Design review of a minibinder against a Streptomyces helicase

The binder covers a surface of a Streptomyces helicase formed by the target's N-terminal loops and neighbouring helices, where exposed tryptophans and leucines lie near charged side chains. The target sequence may be just one domain of the protein.

Target: MEAIDPGWCPLGWDVAWQRCFTLARIHVRAGGALPEAAGDLVVQGEDLGAWVVAQRQGWDKLSPAQQWLLGSTLGLEPAGPEARPGKLTADQKWALNLRAARQFHDREGHLRPGRKHIERLDIDGQPVDIKLGLFLDNTRRRADRLTPERRAALDQLGMRW

Starting binder: SLKDKGFSDEEALQIAYALLYPYINYGYIFSEEEDIRYLKDTIKDYFSEKIIEKLVEVFKKMIKNKKEFKEQKENVLKILEEIVKELQ

A model of the two together, with the target as the first chain:
């Protein structure tokens, strides 16, 4: 499959974006539902679930024309504020990570995920992937910087320091 | 029109280009009749009839000459370039 030289068409959008949009459009035109999560729909080597999630989470990075096109042809809407990176304060990020830790603990009975563990939250019907293992590792390394309230919250979930 | 929705002529062309993208880059044809209908229905209120007719003509040539897509790709891109110049 031959790629267009991006410099030849200065009005073109990113090639990878246009490919995934095309595959998603084909799926919807054939009567399929848009995927809701990574891995839900893989077509020709493209994880359209991951792509759809990324569009919804990064909605503000899309041009108005892209936003219109996604809405008009696919029925896509932006993710809620908690699911959009860069829209959260430090306190909001802490709360989101703690929510992921609580969900893991309630399911597993402990708070010892692997370092690379990703915990998926459902926020307003949208999947949000939280790097919980990394969060806990970083928090252990910076434990002396935690407020007493934040330390207590993790202690209640069985955090090992 | 897309101008009535606040889109510039360039943004409207970007939308049309994205709809043509599979044919330009993959030589991918869904169904001649369905794809032509979809393109026209999606953009008919946003572009002049002259521009729509040019885009439909390009689609038909691409579908008819699928095996020689590379040559038709260059013709499609030239026509799109001319449309961009007309809009500026």
């Amino acid at each position: 499959m031959e790629a267009i030289d991006p410099g030849w068409c200065p009005l073109g959008w990113d090639v990878a974006w246009q490919r995934c949009f095309t595959l998603a459009r084909i799926h919807v035109r054939a009567g399929g539902a848009l995927p809701e999560a990574a891995g839900d729909l893989v077509v020709q080597g493209e994880d359209l679930g991951a792509w759809v999630v990324a569009q919804r989470q990064g909605w503000d990075k899309l041009s108005p024309a892209q936003q219109w096109l996604l809405g008009s042809t696919l029925g896509l809407e932006p993710a809620g504020p908690e699911a959009r990176p860069g829209k959260l304060t430090a306190d909001q990020k802490w709360a989101l990570n703690l929510r992921a830790a609580r969900q893991f603990h309630d399911r597993e009975g402990h708070l010892r995920p692997g370092r690379k563990h990703i915990e998926r939250l459902d926020i307003d019907g949208q999947p949000v992937d939280i790097k919980l293992g990394l969060f806990l590792d970083n928090t252990r390394r910076r434990a002396d910087r935690l407020t007493p309230e934040r330390r207590a919250a993790l202690d209640q979930l069985g955090m090992r320091w | 029109s897309l101008k009535d929705k606040g889109f510039s002529d360039e943004e409207a062309l970007q939308i049309a280009y994205a709809l043509l993208y599979p044919y330009i880059n993959y030589g991918y044809i869904f169904s001649e009749e369905e794809d032509i209908r979809y393109l026209k229905d999606t953009i008919k209120d946003y572009f002049s009839e002259k521009i729509i007719e040019k885009l439909v003509e390009v689609f038909k040539k691409m579908i008819k000459n699928k095996k020689e897509f590379k040559e038709q790709k260059e013709n499609v891109l030239k026509i799109l370039e001319e449309i961009v110049k007309e809009l500026q």

The binder has 88 residues and four helices. Its first helix runs across target Leu11, Trp13, Gln18, Thr22, Ala65, Trp68 and Leu69, while its second reaches target Arg29. Structures and outcomes here are all computed, with each effect judged by a prediction model's score for the interface and nothing measured in a lab. Each step makes its swaps in the template, the best binder so far.

1. Isoleucine 15 to valine, phenylalanine 30 to methionine and leucine 77 to tyrosine. Binder Ile15 packs against target Ala65, Trp68 and Leu69, Phe30 grazes target Arg29, and Leu77 rests on target Trp8. The score is essentially unchanged, and the template stays. The valine loses Leu69, the methionine settles against Arg29 and the tyrosine moves to target Pro10, so gains and losses may cancel.

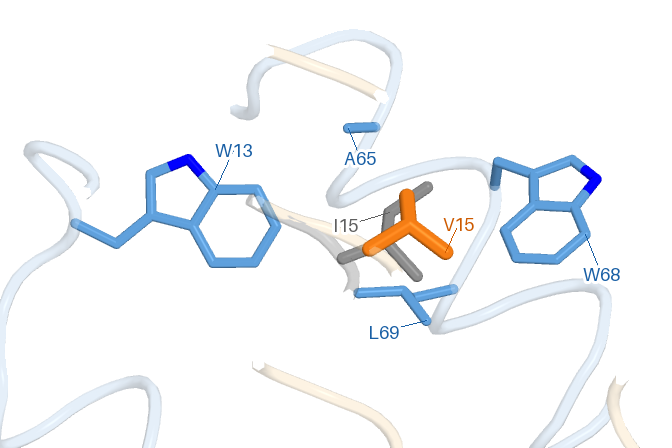
Isoleucine 15 to valine near target Trp13, Ala65, Trp68 and Leu69, with the old side chain gray, the new one orange and target residues blue. Only one of the repeated predictions is pictured each time, with dashes for its possible hydrogen bonds; the text goes by what most predictions agree on, which may be fewer bonds.

2. Alanine 12 to leucine, phenylalanine 69 to tyrosine and leucine 87 to glutamate. None of these holds a steady contact with the target. The variant is superior by the score and becomes the template. The new residues make no lasting contacts either, but the pose shifts: binder Tyr26 gains target Leu23, and binder Glu34 loses a backbone hydrogen bond to target Arg29. The benefit is presumably indirect.

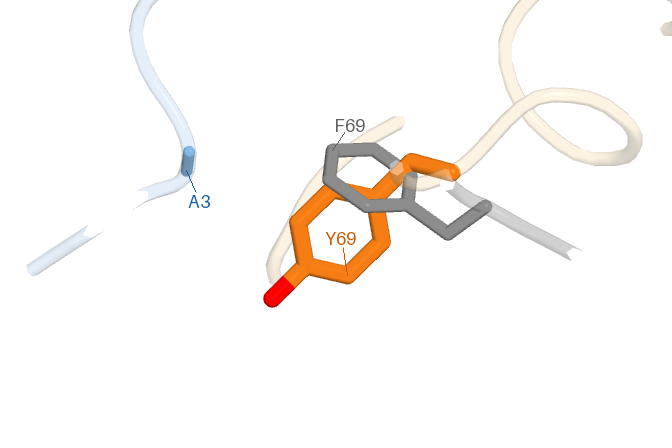
Phenylalanine 69 to tyrosine, with target Ala3.

3. Glutamate 11 to alanine, alanine 16 to glutamine and glutamate 68 to leucine. Binder Glu11 lies against target Leu11 and Ala65, Ala16 brushes target Trp8, and Glu68 has no steady partner. By the score this is a tie, so nothing carries forward. The binder shifts and sheds several contacts, with position 11 only skimming Ala65. The glutamate's packing seems dispensable here.

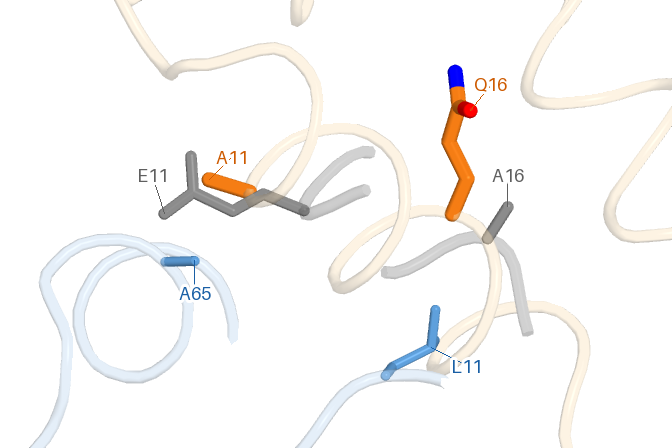
Glutamate 11 to alanine and alanine 16 to glutamine, with target Leu11 and Ala65.

4. Alanine 16 to asparagine and asparagine 25 to proline. The old residues, both in the first helix, lightly touch target Trp8 and Ala3 respectively. The pair is inferior by the score, and no reliable pose emerges. Asparagine is a poor helix former and proline lacks a backbone NH, so either could unsettle this helix.

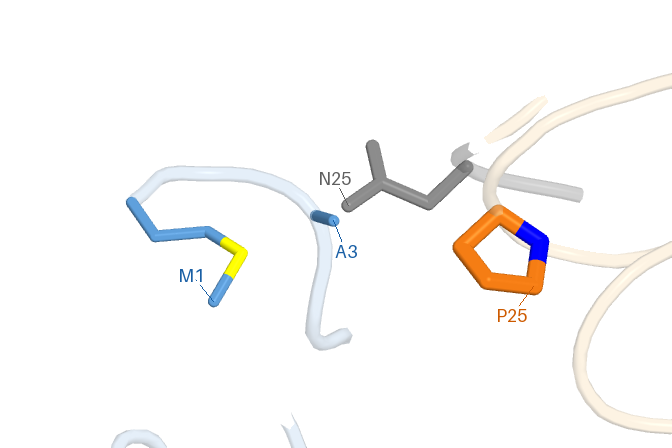
Asparagine 25 to proline, overlaid on the template's pose, with target Met1 and Ala3.

5. Glutamate 10 to phenylalanine and tyrosine 38 to glutamine. Binder Glu10 sits against target Pro10, and Tyr38 against target Arg29. The score holds about level, leaving the template in place. In a shifted pose, the phenylalanine meets target Leu11 and the glutamine hydrogen-bonds to Arg29, suggesting that a polar partner can stand in for a ring beside this arginine.

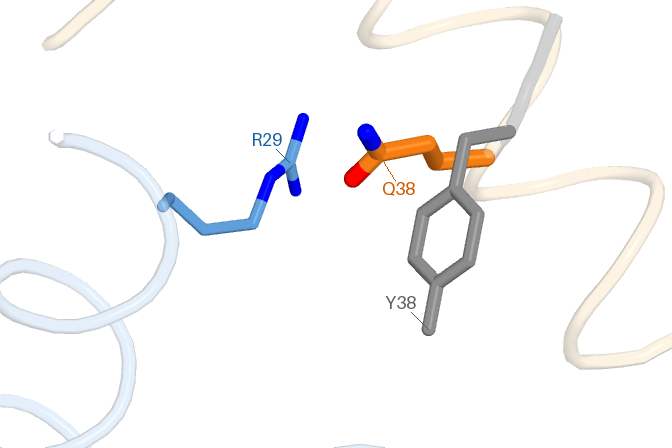
Tyrosine 38 to glutamine beside target Arg29, with the old binder overlaid on the new pose.

6. Leucine 20 to isoleucine, glycine 27 to threonine and methionine 62 to tyrosine. Of the three, only Met62 has steady contacts, with target Asp5 and Trp8. This set proves superior by the score and is the new template. The pose shifts and position 62 leaves the target, but binder Thr27 hydrogen-bonds to the backbone of target Glu2, and binder Asn25 pairs backbones with target Ile4. Securing the target's N-terminus plausibly helps, though no swap is tested alone.

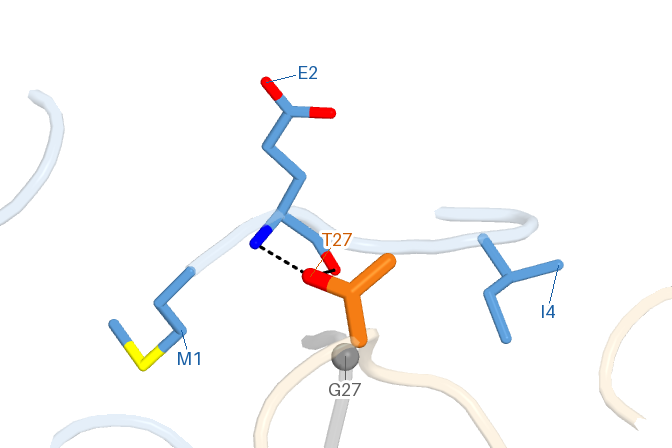
Glycine 27 to threonine, with target Met1, Glu2 and Ile4.

7. Serine 8 to threonine, isoleucine 20 to alanine and threonine 42 to serine. Binder Thr42 leans on target Thr73, while the other two have no steady target contact. The result is far inferior by the score, with no dependable pose. Trimming two side chains may weaken the packing that supports the binding face.

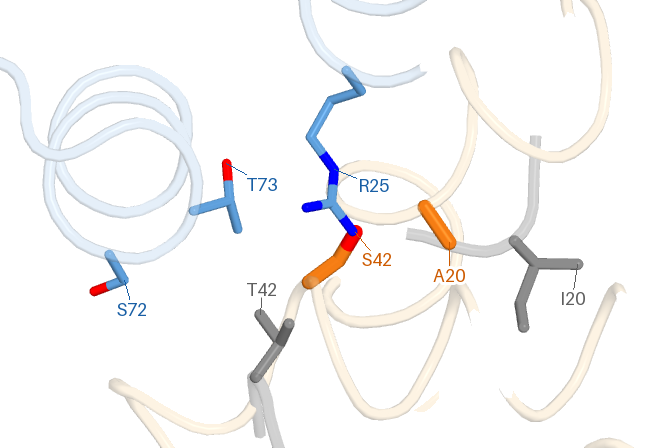
Threonine 42 to serine and isoleucine 20 to alanine, overlaid on the template's pose, with target Arg25, Ser72 and Thr73.

8. Isoleucine 15 to leucine and aspartate 35 to threonine. Binder Ile15 covers target Ala65, Trp68 and Leu69, and Asp35 forms a salt bridge with target Arg29. By the score the variant is far inferior, and its placement is uncertain. Losing the charge pair is a likely cause, although leucine may also fit the hydrophobic patch less well than the beta-branched isoleucine or valine.

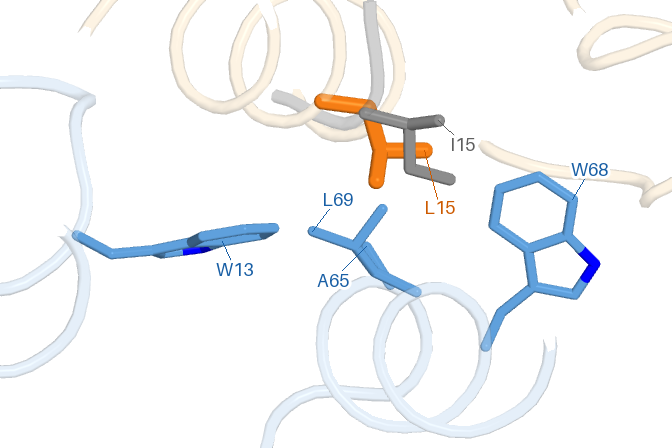
Isoleucine 15 to leucine, with target Trp13, Ala65, Trp68 and Leu69.

9. Arginine 37 to lysine, valine 58 to alanine and lysine 70 to isoleucine. Only Lys70 steadily touches the target, at Ile4. These swaps leave the design far inferior by the score and without a trustworthy pose. That single contact explains little, and the smaller residue at 58 might loosen the binder's fold.

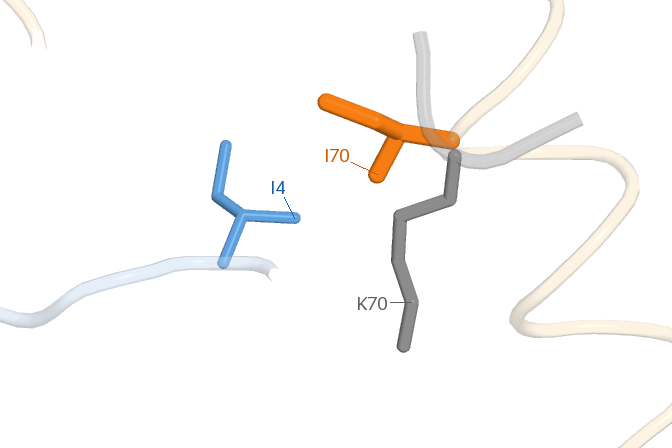
Lysine 70 to isoleucine, overlaid on the template's pose, with target Ile4.

10. Isoleucine 24 to leucine and threonine 42 to glutamine. Binder Ile24 grazes target Ile4, and Thr42 packs against target Thr73. The score marks this pair as inferior. The leucine loses contact, the glutamine only brushes Thr73, and binder Asn25 gives up its hydrogen bond to the backbone of target Asp5. These losses seem to outweigh new contacts elsewhere.

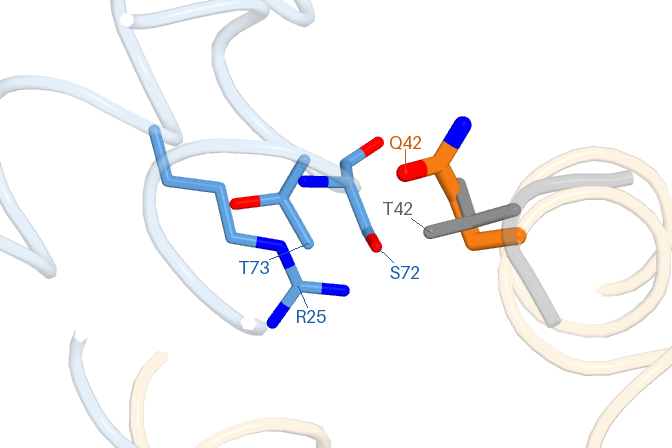
Threonine 42 to glutamine, with target Arg25, Ser72 and Thr73.

11. Alanine 18 to proline and proline 22 to histidine. Binder Ala18 nestles against target Trp13 and Leu69, and Pro22 against target Thr22 and Ile26. The design comes out far inferior by the score, with no convincing pose. A new proline could kink the first helix, and histidine may be too bulky and polar for its site.

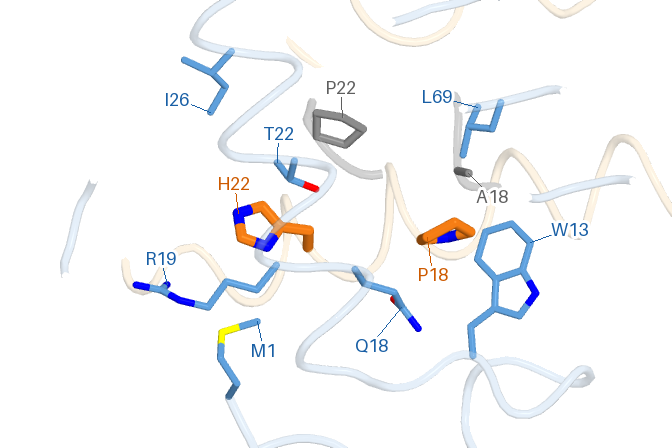
Alanine 18 to proline and proline 22 to histidine, with target Trp13, Thr22, Ile26 and Leu69 among the residues drawn.

12. Glutamate 10 to lysine and alanine 16 to leucine. Neither residue has a steady target contact in this template. The variant is far superior by the score and takes over as the template. The lysine just brushes target Leu11, which binder Leu77 now packs against, and Leu16 stays off the target. These contacts hardly explain so large a gain, which might come from a steadier fold or more suitable charge.

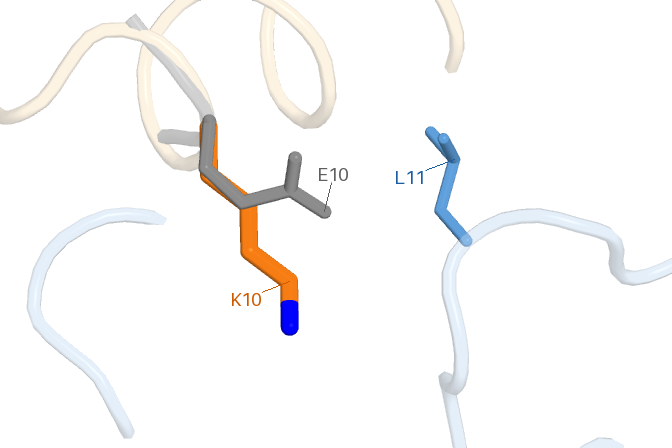
Glutamate 10 to lysine, with target Leu11.

13. Glutamate 11 to phenylalanine, tyrosine 21 to phenylalanine and asparagine 25 to methionine. Binder Glu11 touches target Pro64, Tyr21 hydrogen-bonds to target Gln18 and the Trp8 backbone, and Asn25 bonds to the backbones of target Ile4 and Asp5. The score rates the trio far inferior. The pose shifts and all those hydrogen bonds vanish. Binder Phe11 adds target Ala65 and Trp68, but extra packing apparently cannot replace the polar anchors.

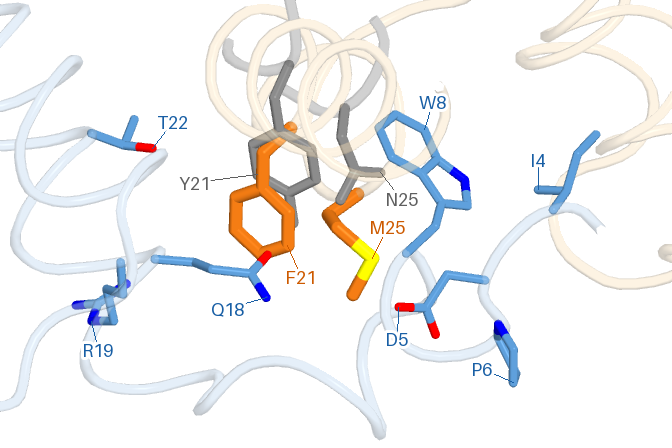
Tyrosine 21 to phenylalanine and asparagine 25 to methionine, with target Ile4, Asp5, Trp8 and Gln18 among the residues drawn.

14. Tyrosine 23 to glutamate, isoleucine 24 to tyrosine and tyrosine 26 to tryptophan. Binder Tyr23 skims target Arg25 and Arg29, Ile24 skims target Ile4, and Tyr26 packs among target Met1, Glu2, Ala3, Thr22 and Ile26. This combination is far inferior by the score. The binder moves, and the tryptophan lands on target Trp8 instead, perhaps because it is too large for the tyrosine's site.

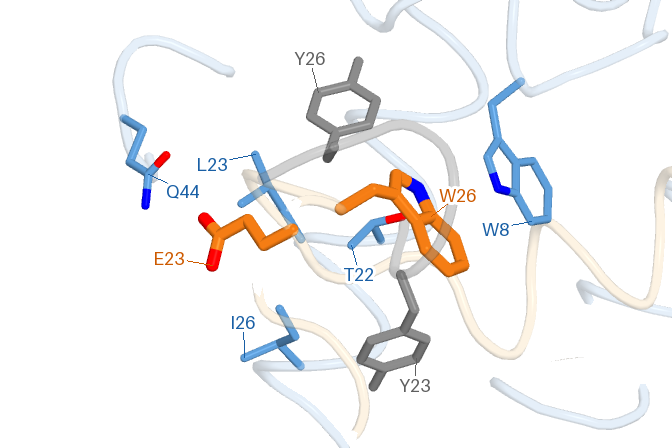
Tyrosine 26 to tryptophan and tyrosine 23 to glutamate near target Trp8, Thr22, Leu23 and Ile26, with the old binder overlaid on the new pose.

15. Leucine 2 to isoleucine, phenylalanine 7 to glutamine and tyrosine 26 to methionine. Binder Leu2 and Phe7 cover target Trp68, Phe7 also meets target Pro64, and Tyr26 lies between the target's N-terminus and its Thr22 and Ile26. Judged by the score, the variant is far inferior. In the altered pose, only the glutamine keeps a faint touch, on Trp68. Losing two packing sites together probably accounts for the drop.

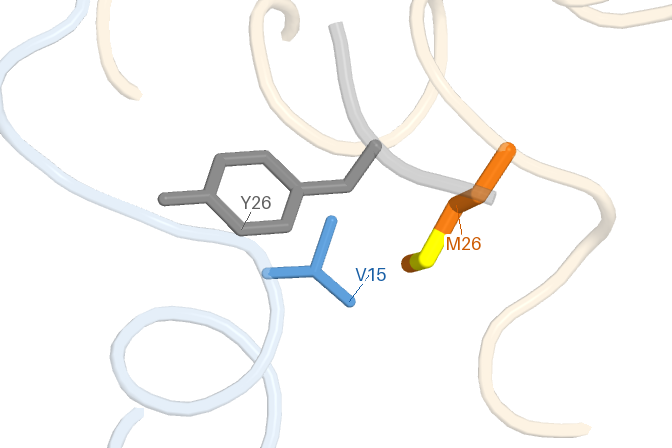
Tyrosine 26 to methionine with target Val15, the old binder overlaid on the new pose.

16. Asparagine 25 to tryptophan, threonine 27 to aspartate and aspartate 35 to tyrosine. Binder Asn25 and Thr27 hydrogen-bond to the target's N-terminal backbone, and Asp35 pairs with target Arg29. The outcome is inferior by the score. The tryptophan packs against target Ile4, Asp5 and Trp8, but those polar links disappear. The new aspartate may also be repelled by target Glu2.

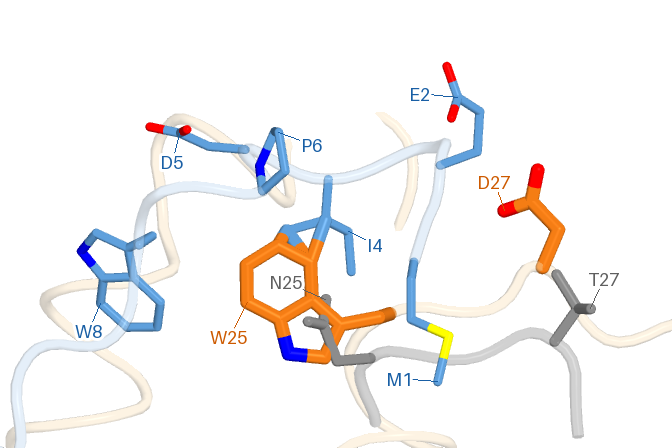
Asparagine 25 to tryptophan and threonine 27 to aspartate, with target Met1, Glu2, Ile4, Asp5, Pro6 and Trp8.

The best design is the template from step 12, which carries the swaps of steps 2, 6 and 12. It is far superior to the start by the score, and its interface is predicted with confidence.

Final binder: SLKDKGFSDKELLQILYALIYPYINYTYIFSEEEDIRYLKDTIKDYFSEKIIEKLVEVFKKYIKNKKEYKEQKENVLKILEEIVKEEQ

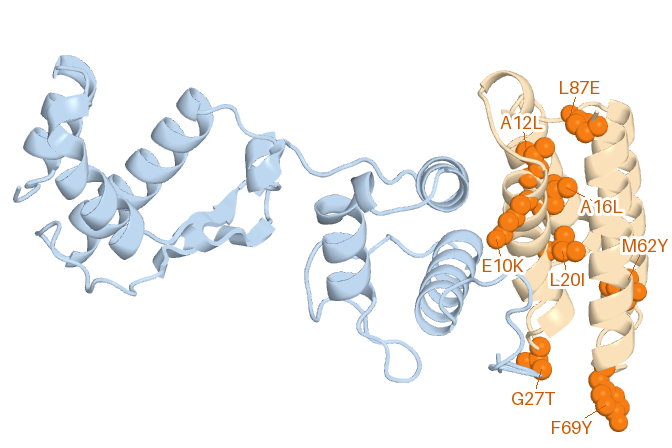
The final complex, with the target pale blue, the binder pale orange and side chains that differ from the start as orange spheres.

The predictions favor hydrophobic cover for target Trp68, Leu69 and Trp13, supplied by binder Leu2, Phe7, Ile15, Ala18 and Leu19. They favor a compact residue at binder position 22 and tyrosine at 26 against target Thr22 and Ile26. Toward the target's N-terminus, they favor hydrogen-bonding residues, namely binder Tyr21, Asn25 and Thr27. Target Arg29 appears to want an acidic partner at binder position 35, while position 38 tolerates tyrosine or glutamine.

The modelled results argue against new prolines in the first helix, shrinking the hydrophobic residues at binder positions 20 and 58, and trading polar anchors for bulk. Positions with little target contact deserve attention, since two predicted gains come from them. Because every step combines swaps, each single-position preference remains an inference.